Side-chain replacements in a nanobody against a nucleotidyltransferase

Target nucleotidyltransferase: MKEDSVYLNHILDSIKNVFSDTKNFTLEKFLGNRQVKDAVTRNVEIIGEAVKRLSKETQQDYSDVPWQKIARTRDMLIHHYFDVDDQQLWKIVEDDLPKLKVSIEKILNKNI

Starting nanobody, numbered sequentially: QVQLQESGGGLVQAGGSLRLSCAAAGRTSSIYAVGWFRQAPGKEREFVGTMNLDYDSTYYADSVKGRFIISRDNAKNTVYLQMNSLKPEDTAVYYCAALAGDEEDQTVSEYWGQGTQVTVSS

Modelled complex:
């Protein structure tokens, strides 16, 4: 349970880095910026790693979050033969990370 | 464990079509991504396309985009590669590969088929 708090804070910090790096970006601007794509990729990898280390209890208590999909995205990103579409990566930034941030903040506020 | 078997390769004339199958056996429910790759003689293995089963999305190499389509049949645990408008440069051994996760220890395993030959004559 204390270990979940460490990983939850790592997730939150990495989400904030992504939001900072993509501030005022559109999909078109994202697709044209290799440096930002690389930074987002690295932070999504960190998020996926930390999600894998969260307790099953926490993941079950907040099962509306796609924990497995996020962790598996990290796994695809680190395999040289499998690639993740940049549009799919942007969809994660737009859709998944804001929902994840809300859920992480909620878990931390419940004093896990 | 996951076992993959490609089928459907053969000889086809340029402009023709061919459908490859990648049948999965074993712990197939743990598979979350399937990819197609190819290797021509004397060249490195190259990416063709992937299907991400978690997001139900596909991604293709530029050289095949618009001509190749990845699809799946969950009931048969099979992923297909529909190859249209084939060119001689599409000649290669085609491999399917899968990424599978273990929910218990969260490890990721990579599985490969044995390959199937596709030959496109001009």
């Amino acid at each position: 349970m204390k270990e979940d708090s460490v990983y939850l804070n790592h997730i939150l910090d990495s989400i904030k880095n992504v939001f900072s790096d993509t501030k005022n970006f559109t999909l078109e601007k994202f697709l044209g910026n290799r440096q930002v794509k690389d930074a987002v990729t690295r932070n999504v990898e960190i998020i996926g790693e930390a999600v894998k280390r969260l307790s099953k209890e926490t993941q079950q208590d907040y099962s509306d979050v796609p924990w497995q999909k996020i962790a598996r995205t990290r796994d695809m990103l680190i395999h040289h033969y499998f690639d993740v579409d940049d549009q799919q990566l942007w969809k994660i930034v737009e859709d998944d990370l804001p929902k994840l941030k809300v859920s992480i903040e909620k878990i931390l506020n419940k004093n896990i | 464990q996951v076992q993959l078997q490609e089928s459907g390769g053969g000889l086809v004339q340029a402009g023709g079509s061919l459908r490859l199958s990648c049948a999965a056996a074993g712990r197939t429910s743990s598979i979350y991504a399937v990819g197609w790759f190819r290797q021509a003689p004397g060249k490195e293995r190259e990416f063709v396309g992937t299907m991400n089963l978690d997001y139900d999305s596909t991604y293709y190499a530029d050289s095949v985009k618009g001509r190749f389509i990845i699809s799946r049949d969950n009931a048969k645990n099979t992923v297909y590669l529909q190859m249209n408008s084939l060119k001689p440069e599409d000649t290669a051994v085609y491999y399917c590969a899968a990424l599978a996760g273990d929910e218990e220890d969260q490890t990721v395993s990579e599985y490969w088929g044995q390959g199937t030959q596709v030959t496109v004559s001009s």

Every structure and outcome here came from a model's predictions, and none was measured in the laboratory.

The first design was E104N/Q106D. Binder Glu104 grazed target Lys56, while Gln106 packed and hydrogen-bonded against target Lys52. The design scored level with the parent, the best sequence so far, and was set aside. Asn104 bonded to Lys56, but Asp106 kept only its main-chain bond to Lys52, so gain and loss may have cancelled.

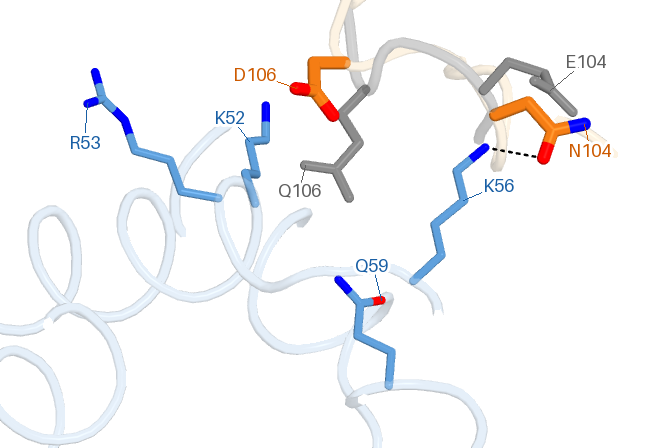
E104N/Q106D beside target Lys52 and Lys56, with old side chains gray, new ones orange and target residues blue. Throughout, dashed lines are the polar contacts of just the one model drawn; the text counts only contacts that most of the models share.

In T50M/Y59W, binder Thr50 had brushed target Phe82 and Asp83, and Tyr59 had rested on Asp83 and Asp85. By the model, binding was about as likely as before, and the parent stayed. Met50 reached target Met76 and Phe82, while Trp59 added Met76, Val84 and a bond to the Asp83 backbone. The contacts did not explain why this brought no benefit.

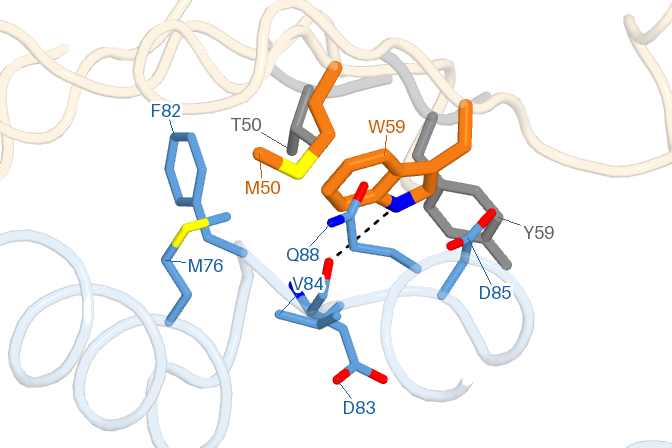
T50M/Y59W near target Met76 and Phe82 through Asp85.

A98V/E103W changed two marginal binder residues, Ala98 near target Phe82 and Glu103 near Lys56 and Gln68. The result was a rough tie, leaving the parent in place. Val98 remained marginal, whereas Trp103 spread over a target patch including Val51, Trp67 and Ala71. More contact alone was apparently insufficient.

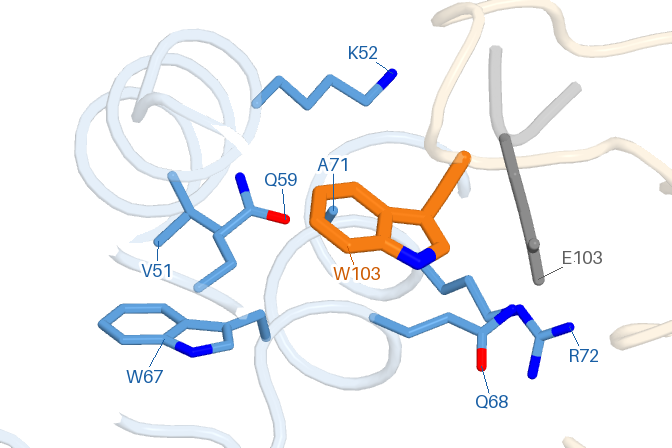
E103W with target Val51, Trp67, Gln68 and Ala71.

G35R/Y55D replaced binder Gly35, which skimmed target Phe82, and Tyr55, which lay on target Gln88 and bonded to Asp96. It scored below the parent. The model could not place it reliably, so its contacts were unknown. Arginine may have crowded Phe82, or aspartate repelled Asp96.

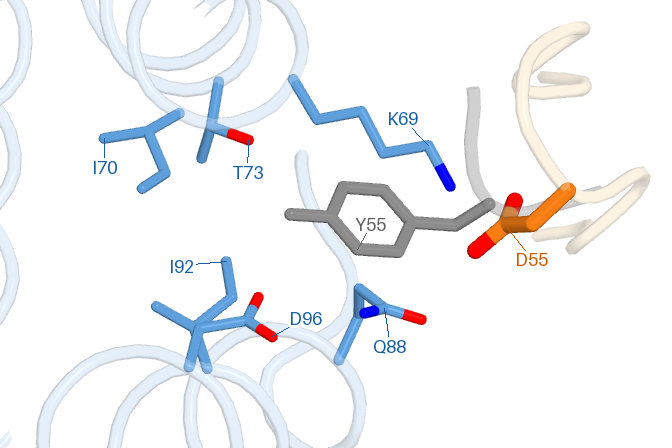
Y55D laid onto the parent's pose, near target Gln88 and Asp96.

T50G/Y55W/E110R altered the same tyrosine, along with binder Thr50 at the edge of target Phe82 and Glu110 at the edge of His79 and Tyr81. The model judged binding less likely and found no dependable arrangement. Tryptophan's bulk and lack of a hydroxyl might have mattered, but no replacement could be singled out.

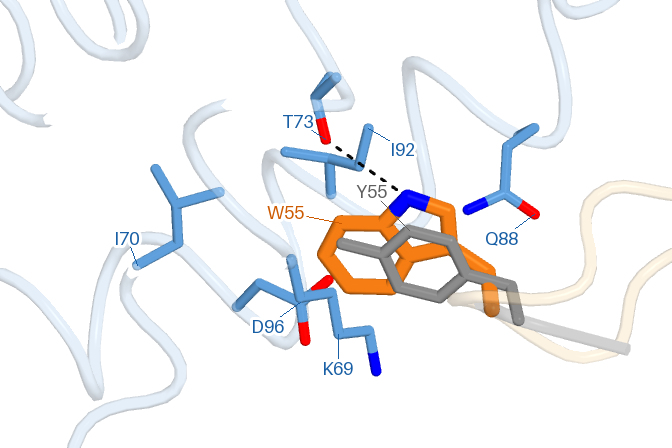
Y55W among target Thr73, Gln88, Ile92 and Asp96.

In Y32D/G35D/E104Q, binder Tyr32 had covered target Arg72 and Met76, while Gly35 and Glu104 had scarcely met Phe82 and Lys56. This design fell below the parent, its position uncertain. Losing the ring or burying a carboxylate beside Phe82 could each have been costly.

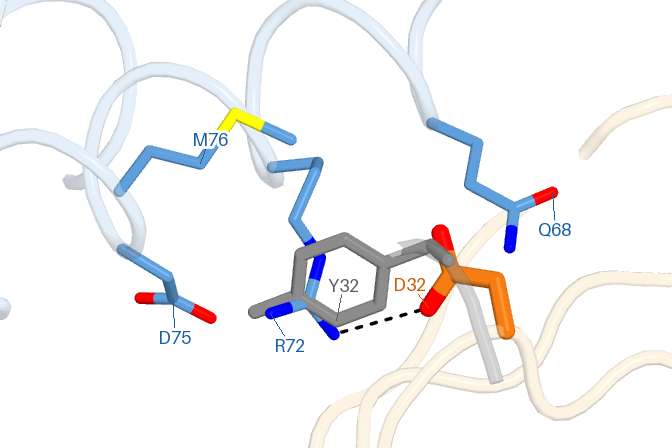
Y32D beside target Arg72, Asp75 and Met76.

Y32R/A97E exchanged that ring and binder Ala97, which sat against target Phe82. Predicted binding became less likely, and no trustworthy complex emerged. Arg32 would plausibly face the like charge of target Arg72, and Glu97 a nonpolar ring that could not compensate it for lost water.

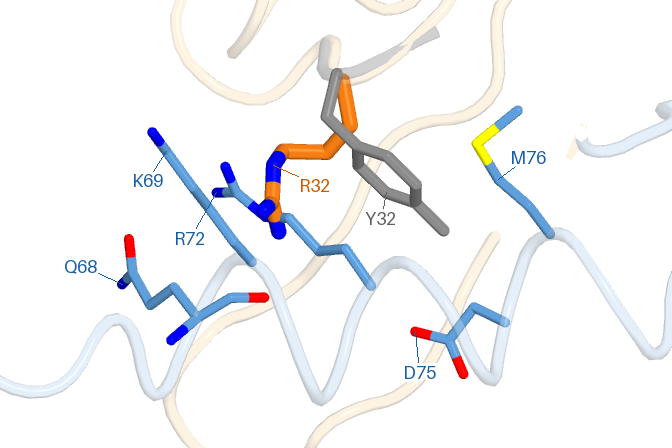
Y32R laid onto the parent's pose, near target Arg72 and Met76.

Y32N/A33E/E110L involved binder Tyr32 on target Arg72 and Met76, Ala33 on Met76 and Phe82, and Glu110 bordering His79 and Tyr81. The parent, still the starting sequence, scored above it. With no reliable placement the cause stayed open, though glutamate seemed ill suited to alanine's hydrophobic neighbors.

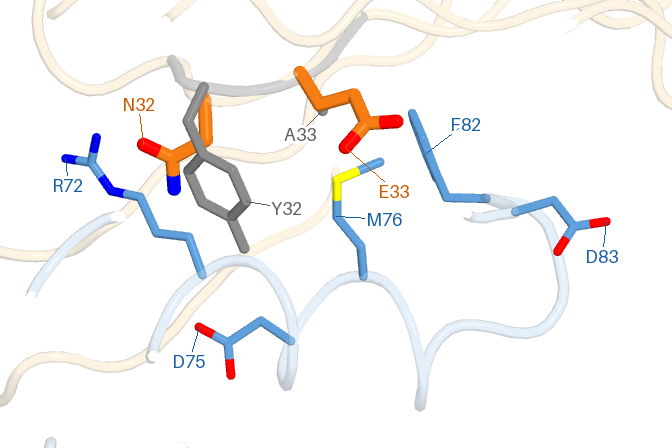
Y32N/A33E laid onto the parent's pose, near target Arg72, Met76 and Phe82.

Y55F/Q106N/E110V removed the hydroxyl of binder Tyr55, a partner of target Asp96, shortened Gln106 on target Lys52, and replaced the peripheral Glu110. By the model, this design was less likely to bind. Its binding geometry was unresolved, and the missing hydroxyl was only one possible cause.

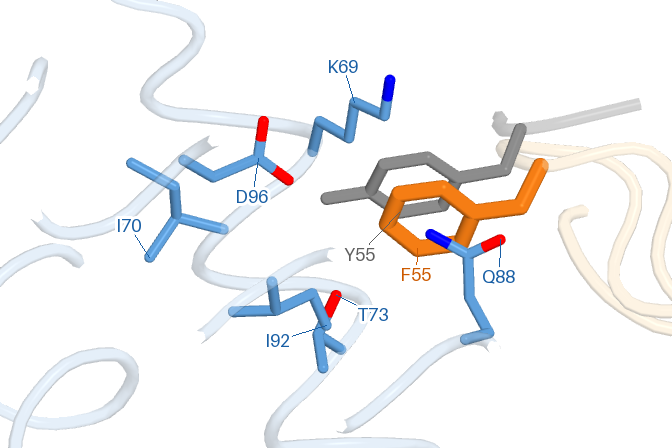
Y55F near target Thr73, Gln88 and Asp96.

In Y32F/Y59R/G101F, binder Tyr32 had lain on target Arg72 and Met76, Tyr59 on Asp83 and Asp85, and Gly101 had lacked a steady partner. The design scored above the parent and took its place. Phe32 kept the old packing, Arg59 bonded to the Asp83 backbone and lay against Asp85, and Phe101 covered target Gln68 and Arg72. Binder Tyr55 also gained target Thr73 and Ile92. A cation beside two acids and a ring on unused surface were both plausible contributors.

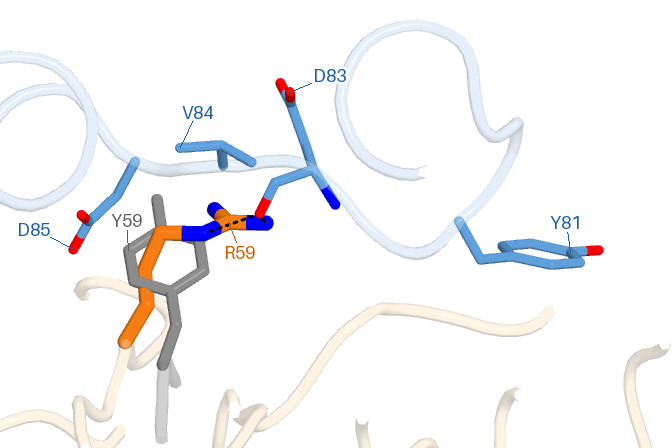
Y59R beside target Asp83, Val84 and Asp85.

Y55F/Q106G was made in this new parent. There, binder Tyr55 bonded to target Thr73 amid Lys69, Gln88 and Ile92, and Gln106 bonded to target Lys52 and Gln68. The pair scored lower. Phe55 preserved the packing without the hydrogen bond, and Gly106 retained only its main-chain bond to Lys52. Either loss could have been responsible.

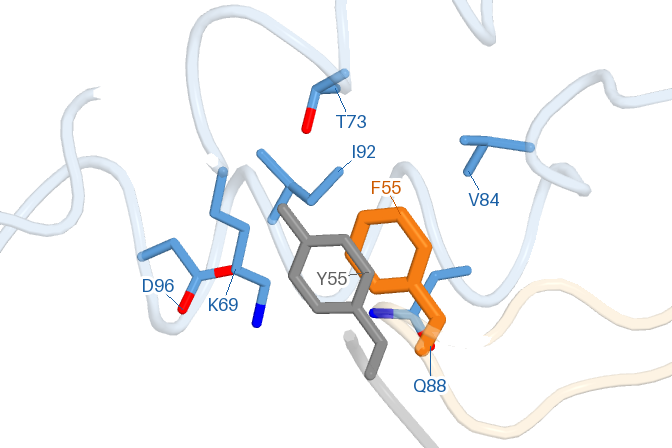
Y55F among target Lys69, Thr73, Gln88 and Ile92.

E103G/Q106P replaced binder Glu103, which now rested on target Gln68, and the same Gln106. It scored far below the parent, and the model could not settle on a complex. Proline has no amide hydrogen and restricts the chain, so it may have broken the main-chain bond to target Lys52, while glycine may have loosened the loop.

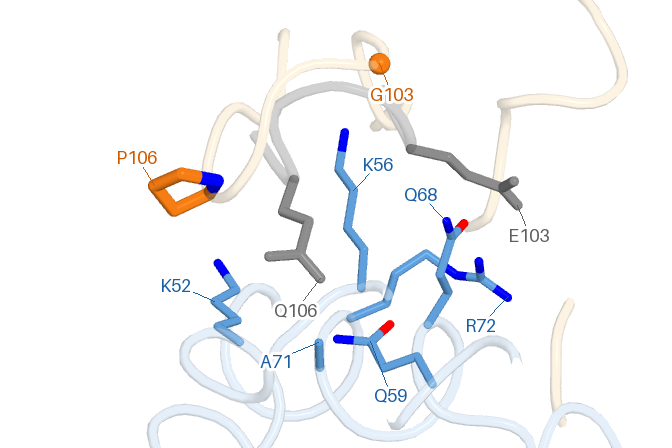
E103G/Q106P near target Lys52, Lys56 and Gln68.

Y55F/Q106N trimmed the binder side chains that bonded to target Thr73 and Gln68, respectively. The model rated binding less likely. Asn106 held on to target Lys52 but lost Gln68, and Phe55 lost Thr73 and Ile92. Even conservative replacements seemed to sacrifice useful contacts here.

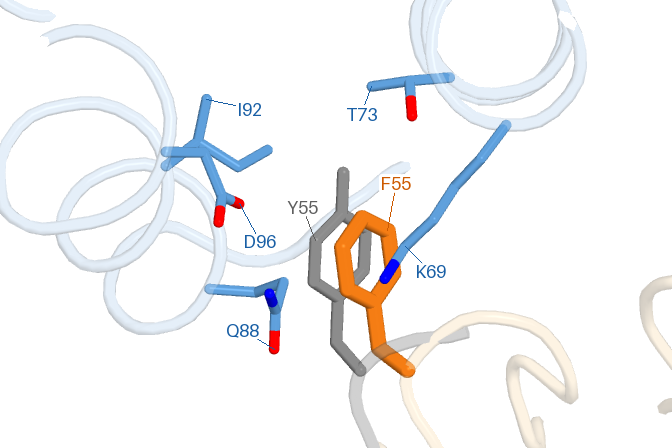
Y55F with target Lys69, Thr73 and Gln88.

In F32M/S57V/E103P, binder Phe32 had contacted target Arg72 and Met76, Ser57 had grazed Gln88, and Glu103 had leaned on Gln68. Binding was predicted to be far less likely, with no credible placement. A proline distorting CDR3, the third binding loop, was one candidate cause, and loss of the ring another.

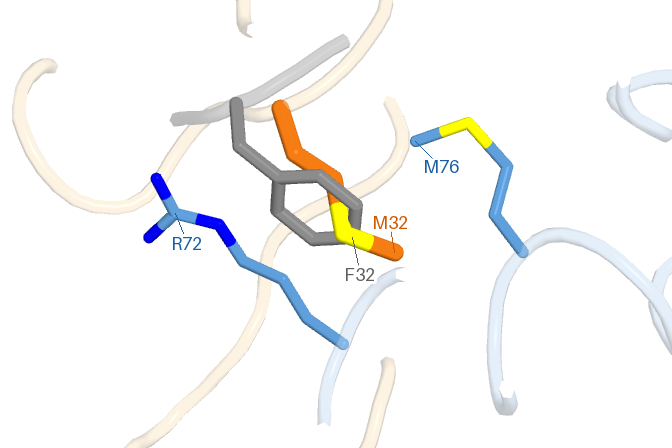
F32M beside target Arg72 and Met76.

F32Q/Y55G removed two binder rings, one on target Arg72 and Met76, the other among Lys69, Thr73, Gln88 and Ile92. This design came in below the parent. Gln32 kept both partners, but Gly55 made no lasting contact, and binder Asp54 lost its salt bridge to Arg72. Tyr55 may therefore have supported its neighbor, a role that new CDR3 hydrogen bonds apparently could not offset.

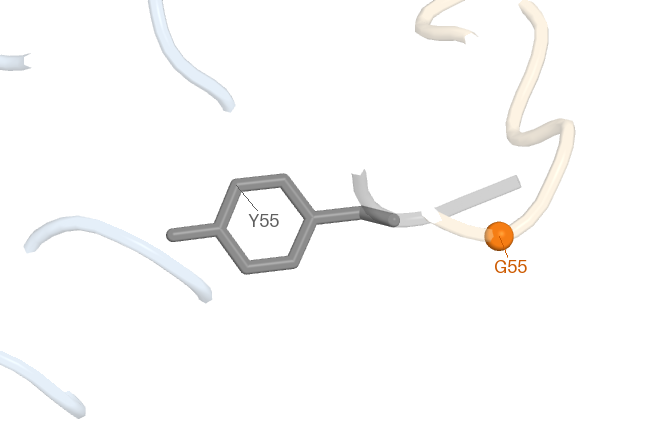
Y55G with the parent laid onto the new pose and no target residue near enough to draw.

F32Y/V34I restored the hydroxyl to the binder ring on target Arg72 and Met76, and enlarged binder Val34 at the fringe of Phe82. It scored below the parent. Both positions kept their contacts, which left the result largely unexplained, although binder Ala33 parted from Met76.

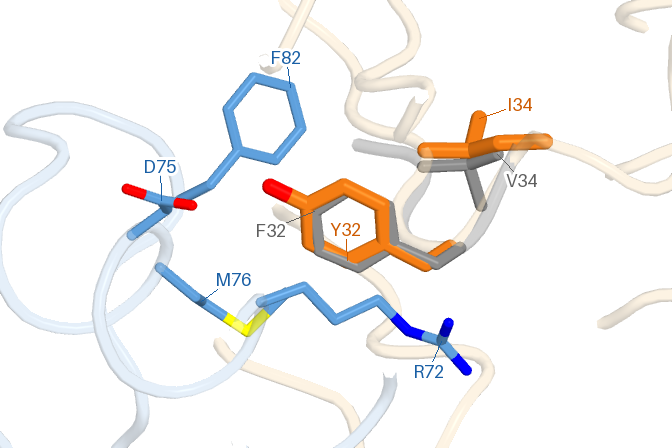
F32Y/V34I near target Arg72, Met76 and Phe82.

In Q106M/E110Q, binder Gln106 had bonded to target Lys52 and Gln68, and Glu110 to His79. The model found this design more likely to bind, and it became the parent. Met106 kept the main-chain bond to Lys52 and packed against target Lys52, Gln59 and Trp67, while Gln110 settled on Tyr81. Binder Tyr55 also regained target Asp96. Methionine's flexible, nonpolar chain may have suited the surface by Trp67, but its effect was not isolated.

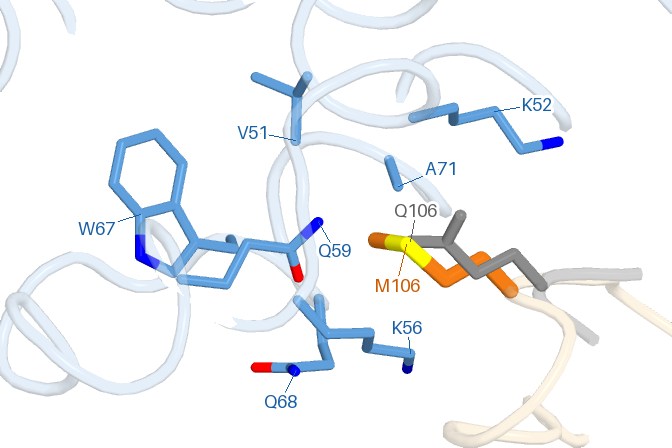
Q106M among target Lys52, Gln59, Trp67 and Gln68.

V34I/N52L changed binder Val34, barely in reach of target Phe82, and Asn52, loosely adjoining Met76 and Gln88. It scored above the parent, and both replacements were carried forward. Ile34 remained marginal, whereas Leu52 packed on Met76 and Gln88 as binder Phe32 left Met76. A hydrophobic partner for that methionine seemed the likelier reason, since V34I had also appeared in a lower-scoring design.

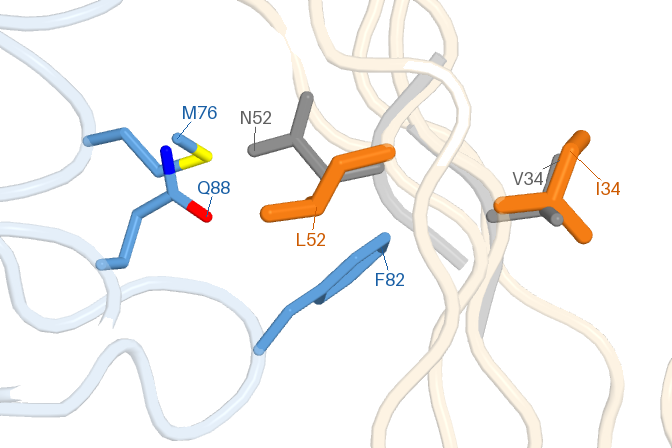
V34I/N52L with target Met76, Phe82 and Gln88.

F101S/Q110M replaced binder Phe101, spread over target Gln68, Ala71 and Arg72, and Gln110, resting on Tyr81. The design dropped below the parent. Ser101 hardly reached the target, and Met110 shifted to target Phe82. Loss of the ring's packing was a reasonable, though unseparated, explanation.

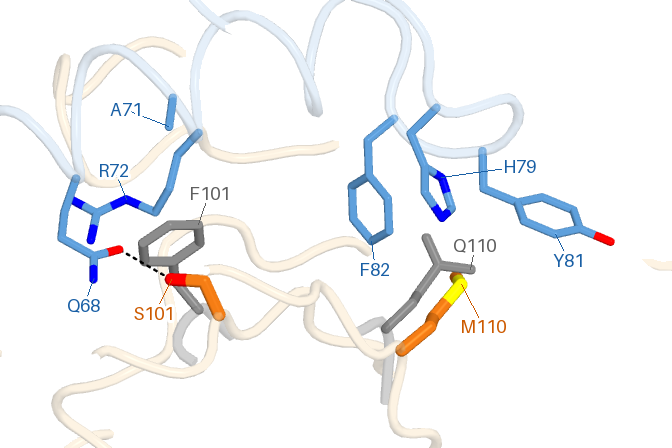
F101S/Q110M near target Gln68, Arg72, Tyr81 and Phe82.

The best design, Y32F/V34I/N52L/Y59R/G101F/Q106M/E110Q, scored far above the start and had a confidently predicted interface.

Its sequence: QVQLQESGGGLVQAGGSLRLSCAAAGRTSSIFAIGWFRQAPGKEREFVGTMLLDYDSTRYADSVKGRFIISRDNAKNTVYLQMNSLKPEDTAVYYCAALAFDEEDMTVSQYWGQGTQVTVSS

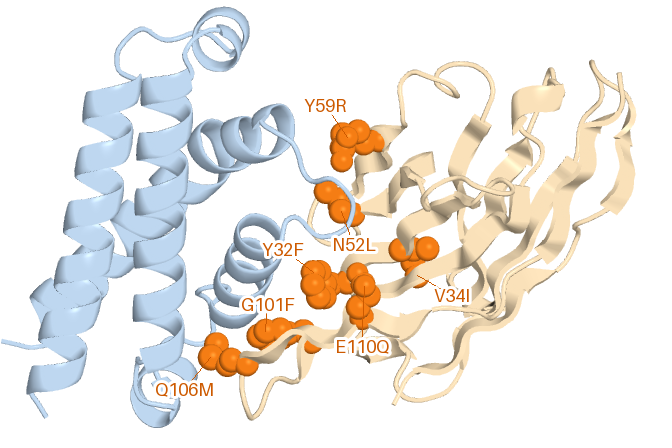
The final complex, with the target pale blue, the binder pale orange and the replaced side chains as orange spheres.

The predictions favored a binder that covered target Met76, Tyr81 and Phe82 with mostly nonpolar groups: small Ala33 and Ala97, aromatic Phe37 and Phe47, and Leu52 and Leu99. Along the target's helices they favored phenylalanine at binder positions 32 and 101 against Arg72, and methionine at 106 with its main chain bonded to Lys52. Polar partners completed the site, with binder Asp54 paired to target Arg72, Arg59 to Asp83 and Asp85, and Tyr55 to Thr73 and Asp96.

Because replacements came in groups, the cautions remained inferences. The predictions disfavored designs that placed charges at binder positions 32, 33, 35 or 97, replaced Tyr55, shrank Phe101, or put proline at 103 or 106. Designs with added bulk at 50 and 59, or at 98 and 103, made more contact without becoming more likely to bind in the model.